Design review of a nanobody against thiamine diphosphokinase

This site on thiamine diphosphokinase from Williamwhitmania taraxaci mixes nonpolar side chains with lysines, a glutamate and exposed backbone, spread over helices and loops. A binder has to cover the nonpolar parts while compensating the polar groups for the water it displaces. The structures and binding effects described here are all computed predictions, and none has been measured.

Target sequence: MICMLLDKEFDAVILANGQYPTHETPVRVLRRAKYLLCCDGAAVKHLGKGRVPDAVVGDLDSLPIEVKSVFADKLHHDPDQNSNDLTKAIMFCRKNGFKSVAIIGATGLREDHTIGNVALMVSYAQQGMEVVMVTDTGVLLPMLSSGVVQSFEGQQVSLFSFDTQTKLTTQNLKYPLTNATLDMWWQGTLNESLGNQFSLEFAPGPLVVYSLFEDCR

Starting nanobody: QVQLVETGGGLVQAGGSLRLSCVASGGGVIILTVGWFRQAPGKERDFVAGIIIKTGPTYYQDSVKGRFTISRDNAKNTVYLQMNSLKPEDTAVYYCKALWIADSDLNIVHEVWGRGTLVTVSS

A model of the two together, with the target as the first chain:
Amino acid sequence: MICMLLDKEFDAVILANGQYPTHETPVRVLRRAKYLLCCDGAAVKHLGKGRVPDAVVGDLDSLPIEVKSVFADKLHHDPDQNSNDLTKAIMFCRKNGFKSVAIIGATGLREDHTIGNVALMVSYAQQGMEVVMVTDTGVLLPMLSSGVVQSFEGQQVSLFSFDTQTKLTTQNLKYPLTNATLDMWWQGTLNESLGNQFSLEFAPGPLVVYSLFEDCR
Amino acid sequence: QVQLVETGGGLVQAGGSLRLSCVASGGGVIILTVGWFRQAPGKERDFVAGIIIKTGPTYYQDSVKGRFTISRDNAKNTVYLQMNSLKPEDTAVYYCKALWIADSDLNIVHEVWGRGTLVTVSS
Repeated sequence: MICMLLDKEFDAVILANGQYPTHETPVRVLRRAKYLLCCDGAAVKHLGKGRVPDAVVGDLDSLPIEVKSVFADKLHHDPDQNSNDLTKAIMFCRKNGFKSVAIIGATGLREDHTIGNVALMVSYAQQGMEVVMVTDTGVLLPMLSSGVVQSFEGQQVSLFSFDTQTKLTTQNLKYPLTNATLDMWWQGTLNESLGNQFSLEFAPGPLVVYSLFEDCR
Repeated sequence: QVQLVETGGGLVQAGGSLRLSCVASGGGVIILTVGWFRQAPGKERDFVAGIIIKTGPTYYQDSVKGRFTISRDNAKNTVYLQMNSLKPEDTAVYYCKALWIADSDLNIVHEVWGRGTLVTVSS
């Protein structure tokens, strides 16, 4: 299932300053990070909780001086007032040649930040980044083209389209779609996988797939 | 809520030693760091030394390295600043500061300061 997607070794893991992860799955991704990048506020929350981040990115003005001393040569100042902390972290990843990224801690607090960050994740994928967002309840996967999604029997799955022109055909979902549009966001929610995978055939896209963890059903 | 109380300040001759204590109290919290800061008359409050409570790493301002040692006793919720080879320029009010989070809300980092303890180093 969903764990196979997360079993890969991402080039970097970004810890954003939303809800600090508590579910075992994002905690495991964080612990196993090959390269750990924190947004500046998230670095404070992460103090003493496992490995030291390899970099901290942001405007850094809000970091306490004692925390700046902790991170010293790992601080990367990005003063751009026109981009949010997640975008700054993604740009750092591009600059360093990281092509696959897991994003943790980007949801779960303010709803406007969550909605904005999910939309930005799609933009990062459209710009060539292999990206997933891992929450305390499930995984958000941007899909730019038709494909197969790993799952398990009975897994709750929600599908989101950000336009009304995308025609979608599904296989191996409890509530199938055949050459249909998702005219409203709610229409693709609360579906269910019938097995170890399901397929989505669509154009033009993109889609966001939200797959819940087994213990969040 | 976390409360901090500093003790151990006083008057000492140059070359002498003092040990400051910072006792933390408050239930239902996780203390992330404790740091010592100092403020000399007419100057801004400056960082002196800090410690990450759970794992133990320590950090020092360059002017105190080798002379000051920060340490912890987690069983007593106490952080110490051992100050050796004191100089007149070390004269200041010393404050401890903690960064902490509540067990009930891991997403909000809080800070708290002690009231300070005066250290006077006479020549």

Numbering is sequential along each chain, with no antibody scheme. In the binder's framework, Phe37 lies against target Ile65 and Glu66, and Phe47 against target Glu66 and Ser69. In CDR2, Ile52 meets target Val70, Thr55 meets target Gly48, and Tyr59 covers target Ser69 and Val70. CDR3 contributes Leu99, Asn107, Val109 and a salt bridge from Lys97 to target Glu66. Each candidate is made from, and compared with, the best nanobody so far, called the reference.

The first candidate has glutamate in place of Asn107 and tyrosine in place of Val109, and it underperforms badly in silico. In the reference, Asn107 rests on target Gln19 and Leu109 and hydrogen-bonds to the backbone of target Tyr20, while its own backbone bonds to target Lys45. Binder Val109 covers target Val44 and Lys45. The candidate cannot be placed reliably, and either larger side chain might crowd this patch.

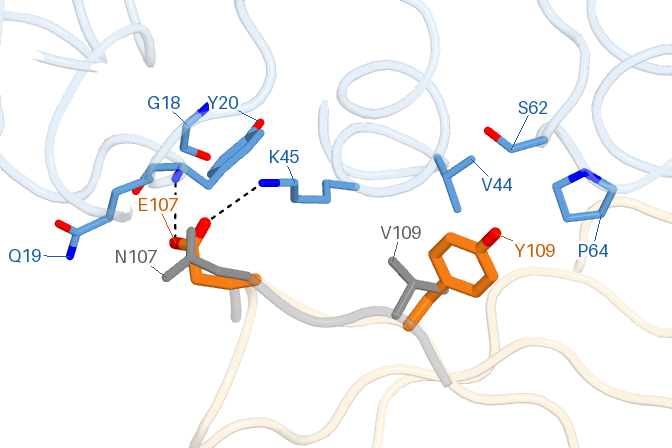
Glutamate in place of Asn107 and tyrosine in place of Val109, with old side chains gray, new ones orange, and target residues including Gln19, Tyr20, Val44 and Lys45 blue. Each close-up shows one of several predicted models, with close polar atoms joined by dashes; the description keeps to bonds found in a majority of the models.

Arginine in place of Thr33, phenylalanine in place of Tyr59 and threonine in place of Ile101 are together predicted to impair binding severely. Binder Thr33 only grazes target Leu47 and Glu66, as Ile101 does target Lys49. The new geometry is uncertain, and arginine's bulk cannot be separated from the lost tyrosine hydroxyl or the change at 101.

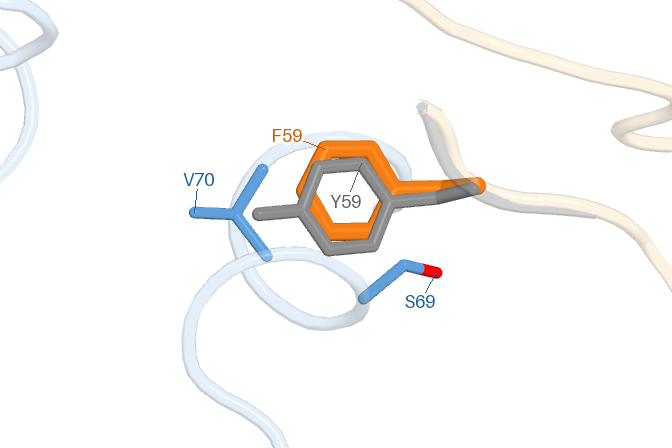
Phenylalanine in place of Tyr59, laid onto the earlier design's pose beside target Ser69 and Val70.

With asparagine in place of Leu99, the modelled interface deteriorates sharply. The leucine sits against target Pro64 and Glu66, and no dependable arrangement emerges without it. Asparagine is similar in size but polar, which suggests that this spot needs a well-fitted nonpolar side chain.

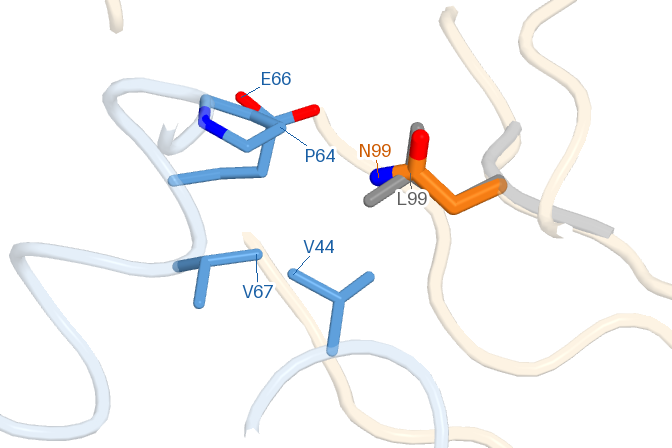
Asparagine in place of Leu99, overlaid on the earlier pose with target Val44, Pro64, Glu66 and Val67.

Phenylalanine in place of Leu32 underperforms by a wide margin in silico. This CDR1 leucine only brushes target Val44 and Leu47, so lost contacts hardly explain the result. The ring may clash or reshape the loop, but the complex is too uncertain to tell.

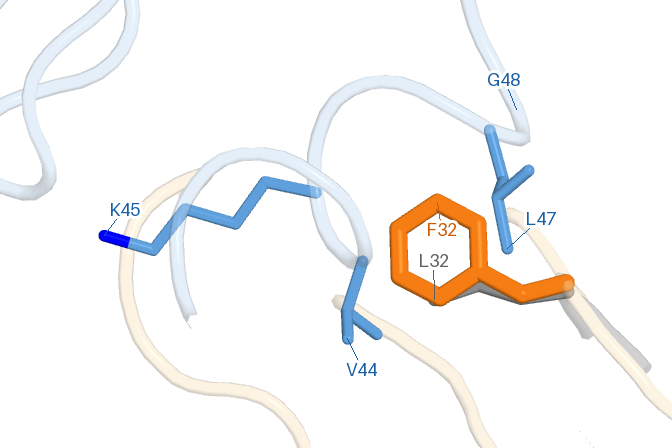
Phenylalanine in place of Leu32, near target Val44, Lys45, Leu47 and Gly48.

Pairing asparagine in place of Thr33 with methionine in place of Asn107 is predicted to impair binding greatly. Methionine cannot reproduce the side-chain hydrogen bond to the backbone of target Tyr20. That is a plausible cost, though the candidate has no trustworthy placement and the CDR1 change may contribute.

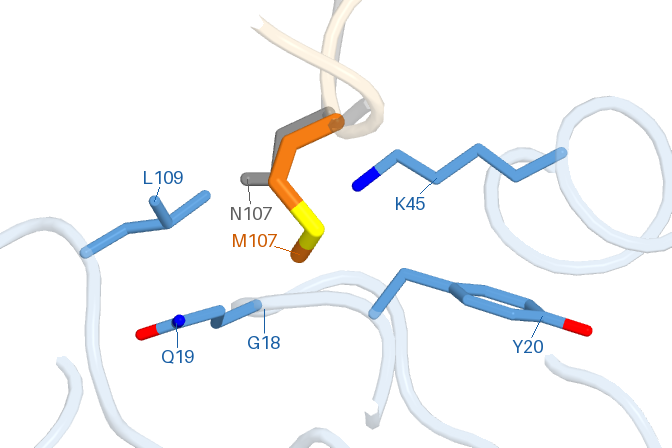
Methionine in place of Asn107, set on the earlier pose among target Gln19, Tyr20, Lys45 and Leu109.

Leucine in place of Ile52 underperforms in silico. The isoleucine touches target Val70, whereas the leucine version finds no secure position. The two are equal in size and both nonpolar, so the position of the branch probably matters.

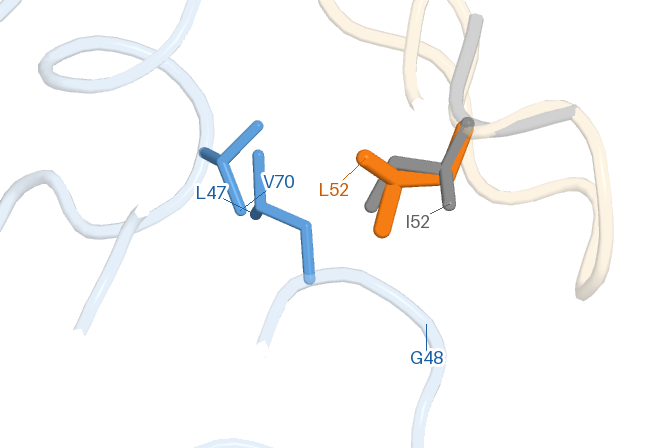
Leucine in place of Ile52, beside target Leu47, Gly48 and Val70.

Given arginine in place of Tyr59 and glycine in place of Leu99, the modelled interface deteriorates severely. Arginine replaces the ring over target Ser69 and Val70 with a flexible, charged chain, while glycine removes the side chain against target Pro64 and Glu66. Either could explain why no convincing complex is found.

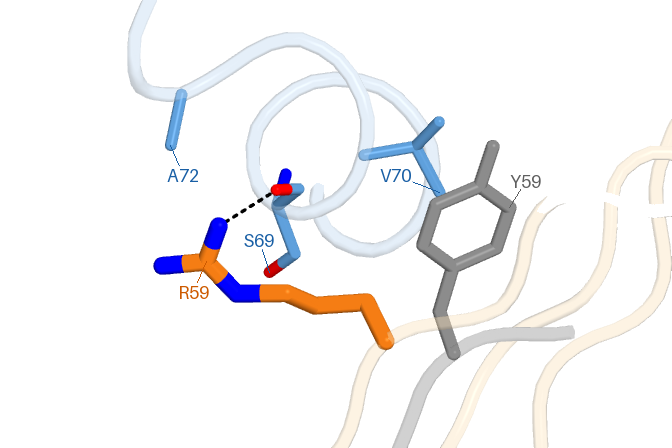
Arginine in place of Tyr59, near target Ser69, Val70 and Ala72.

Phenylalanine in place of Leu106 is predicted to impair binding heavily. This CDR3 leucine just skims target Tyr20, Thr22 and Lys45. The candidate's placement is unresolved, but a rigid, larger nonpolar group may fit poorly among these largely polar neighbours.

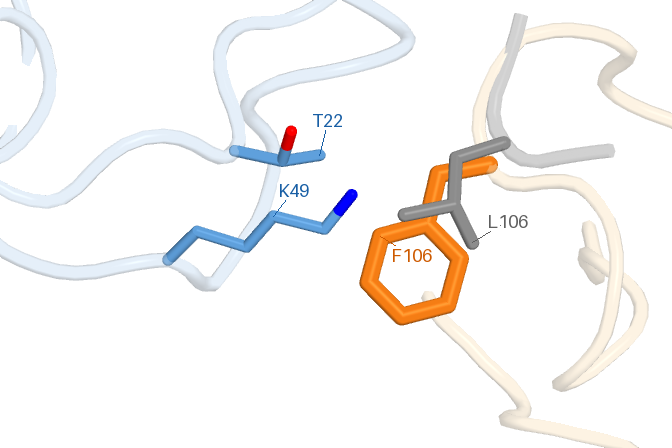
Phenylalanine in place of Leu106, near target Thr22 and Lys49.

Glutamine in place of Leu106 is predicted to improve binding, and this candidate becomes the reference. Leucine's faint contacts give way to similarly faint ones with target Lys45 and Lys49. A flexible amide plausibly suits these lysines better than a hydrocarbon does, although no firm new contact accounts for the gain.

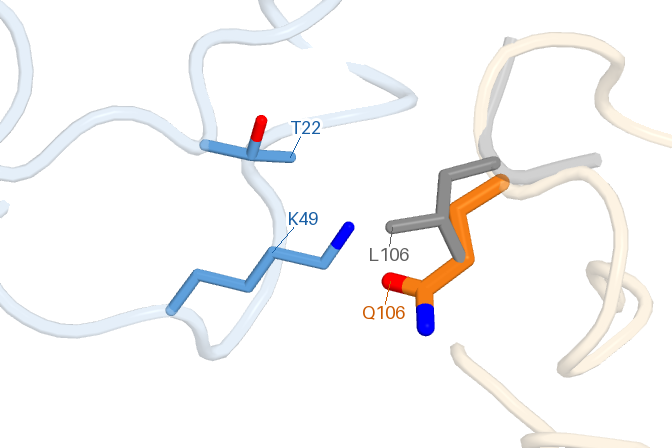
Glutamine in place of Leu106, near target Thr22 and Lys49.

Tyrosine in place of Leu99 greatly underperforms the reference in silico. Leucine's fit against target Pro64 and Glu66 gives way to an uncertain complex. Taken with the asparagine result, this suggests that the position is selective for both shape and nonpolar character.

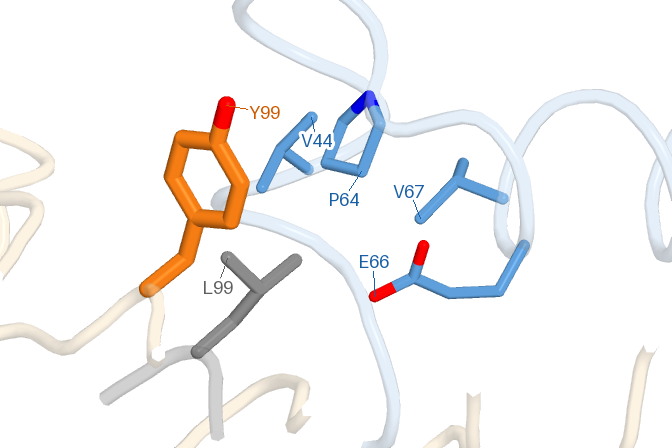
Tyrosine in place of Leu99, among target Val44, Pro64, Glu66 and Val67.

With alanine in place of Lys54, the modelled interface improves, and the change is kept. The lysine hardly reaches target Gly48, while alanine settles against it. A methyl group may let CDR2 approach this loop more closely, and removing a positive charge near target Lys49 may also help.

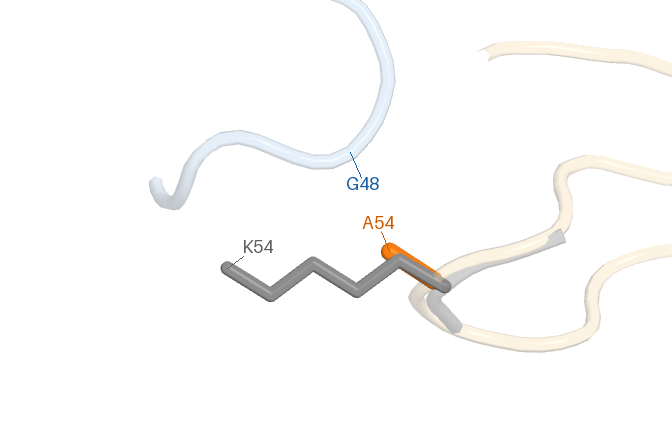
Alanine in place of Lys54, beside target Gly48.

Isoleucine in place of Tyr59 is predicted to impair binding. It still covers target Ser69 and Val70, but binder Leu99 loses its contact with target Glu66. The branched, wholly nonpolar side chain may seat the nanobody differently along this helix.

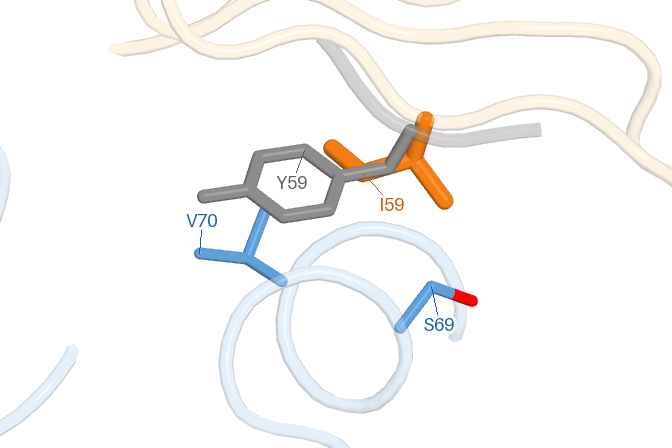
Isoleucine in place of Tyr59, beside target Ser69 and Val70.

A candidate with tryptophan in place of Tyr59 and threonine in place of Ile101 outperforms the reference in silico, and both changes carry forward. Tryptophan keeps the contacts with target Ser69 and Val70, extends to target Glu66 and hydrogen-bonds to its backbone. Thr101 gives up a marginal contact with target Lys49, and binder Ile52 loses touch with target Val70. The new hydrogen bond is a likely contributor, but neither change is tested alone.

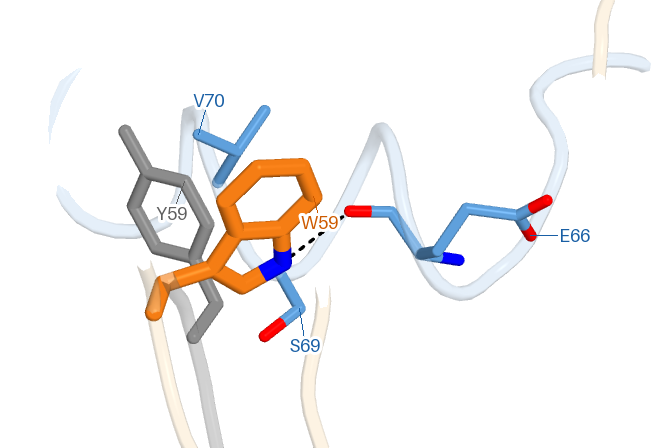
Tryptophan in place of Tyr59, with target Glu66, Ser69 and Val70.

Threonine in place of Pro57, threonine in place of Trp59 and aspartate in place of Asn107 are jointly predicted to improve binding, and all enter the reference. Position 57 makes no lasting target contact before or after. Thr59 gives up tryptophan's hold on target Glu66 but hydrogen-bonds to both the side chain and backbone of target Ser69, while still touching Val70. Asp107 keeps asparagine's contacts with target Gln19, Leu109 and the Tyr20 backbone, and adds a salt bridge to target Lys45.

Elsewhere, binder Phe47 gains target Ile65 and binder Ile52 regains target Val70. Contacts lapse between binder Phe37 and target Glu66, binder Thr55 and target Gly48, and binder Val109 and target Lys45. The new polar bonds may outweigh these losses, though the credit cannot be divided among the changes.

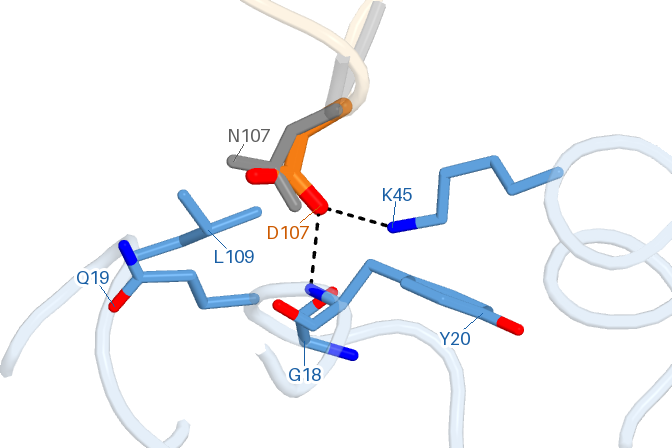
Aspartate in place of Asn107, among target Gln19, Tyr20, Lys45 and Leu109.

Tyrosine in place of Trp100 leaves predicted binding about the same, so the reference stands. Neither aromatic ring makes a persistent contact with the target.

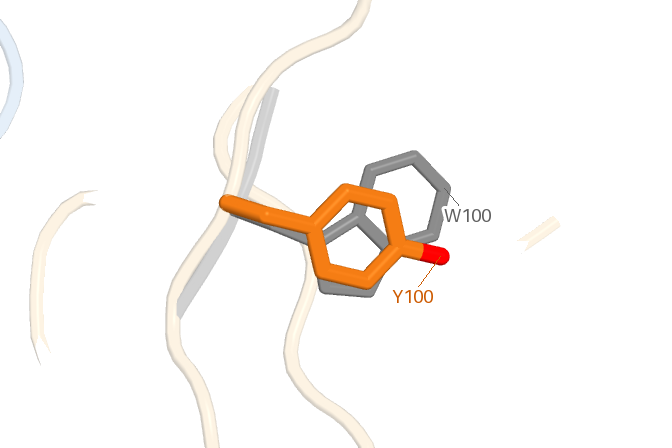
Tyrosine in place of Trp100, with no target residue close enough to draw.

With aspartate in place of Glu111, the modelled interface is essentially unchanged, and glutamate stays. The shorter side chain keeps the charge, and neither version engages the target steadily.

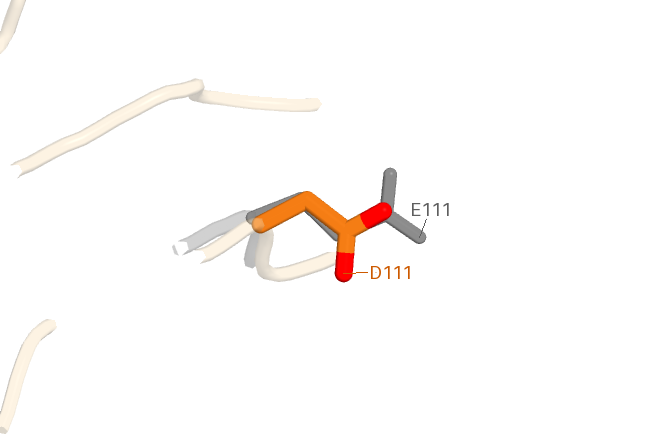
Aspartate in place of Glu111, with no target residue near enough to appear.

Glutamate in place of Asp103 performs on a par with the reference in silico and is not carried forward. The aspartate has no stable target partner, and the extra length does not find one.

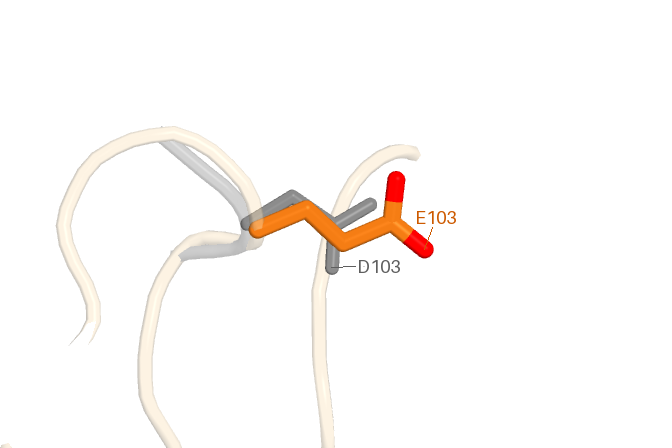
Glutamate in place of Asp103, with no target residue within drawing range.

A candidate with isoleucine in place of Thr101, leucine in place of Gln106 and asparagine in place of Asp107 underperforms in silico. Restoring these starting residues removes the salt bridge to target Lys45 and the hydrogen bond that Gln106 makes to target Lys49 in the current reference. Ile101 and Leu106 offer only glancing contacts, and binder Val109 regains target Lys45. The result suggests that polar partners serve these lysines better, without isolating any one change.

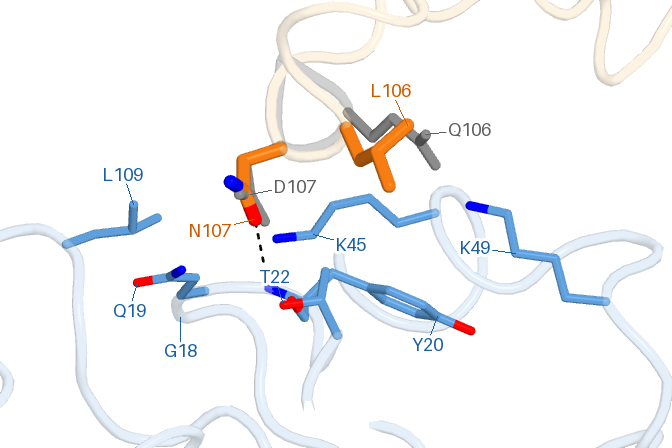
Asparagine in place of Asp107 and leucine in place of Gln106, near target Gln19, Tyr20, Thr22, Lys45 and Lys49.

The best design overall is the standing reference, which differs from the start by Ala54, Thr57, Thr59, Thr101, Gln106 and Asp107. It far outperforms the starting nanobody in silico, and its interface is predicted with confidence.

Final nanobody: QVQLVETGGGLVQAGGSLRLSCVASGGGVIILTVGWFRQAPGKERDFVAGIIIATGTTTYQDSVKGRFTISRDNAKNTVYLQMNSLKPEDTAVYYCKALWTADSDQDIVHEVWGRGTLVTVSS

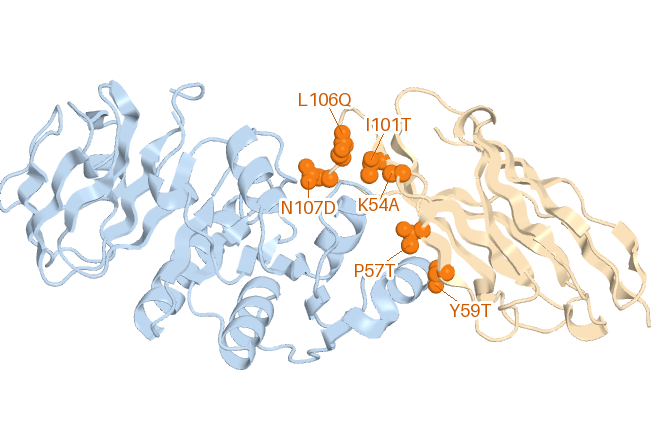
The whole final complex, with the target pale blue, the binder pale orange, and side chains that differ from the start as orange spheres.

The predictions favor a nonpolar core with well-matched polar groups around it. Binder Phe37, Phe47 and Leu99 lie along the target stretch from Pro64 to Ser69, and binder Lys97 pairs with target Glu66. Binder Ile52 covers target Leu47 and Val70, and binder Val109 covers target Val44. Of these, only Leu99 and Ile52 are tested singly, and each is preferred to its replacements.

Around that core, the favored binder has a small residue at 54 against target Gly48 and a flexible amide at 106 toward target Lys49. At 107 it has a short acid that reaches both target Lys45 and the Tyr20 backbone. At 59, the better candidates combine packing with hydrogen bonding to the target helix, through tryptophan or, in the best combination, threonine.

The predictions argue against phenylalanine at binder positions 32 and 106, polar or bulky replacements at 99, leucine at 52 and isoleucine at 59. Longer side chains at 107 and changes at 33 or 109 also deserve caution, although they appear only alongside other changes. Conservative changes at 100, 103 and 111 make little predicted difference.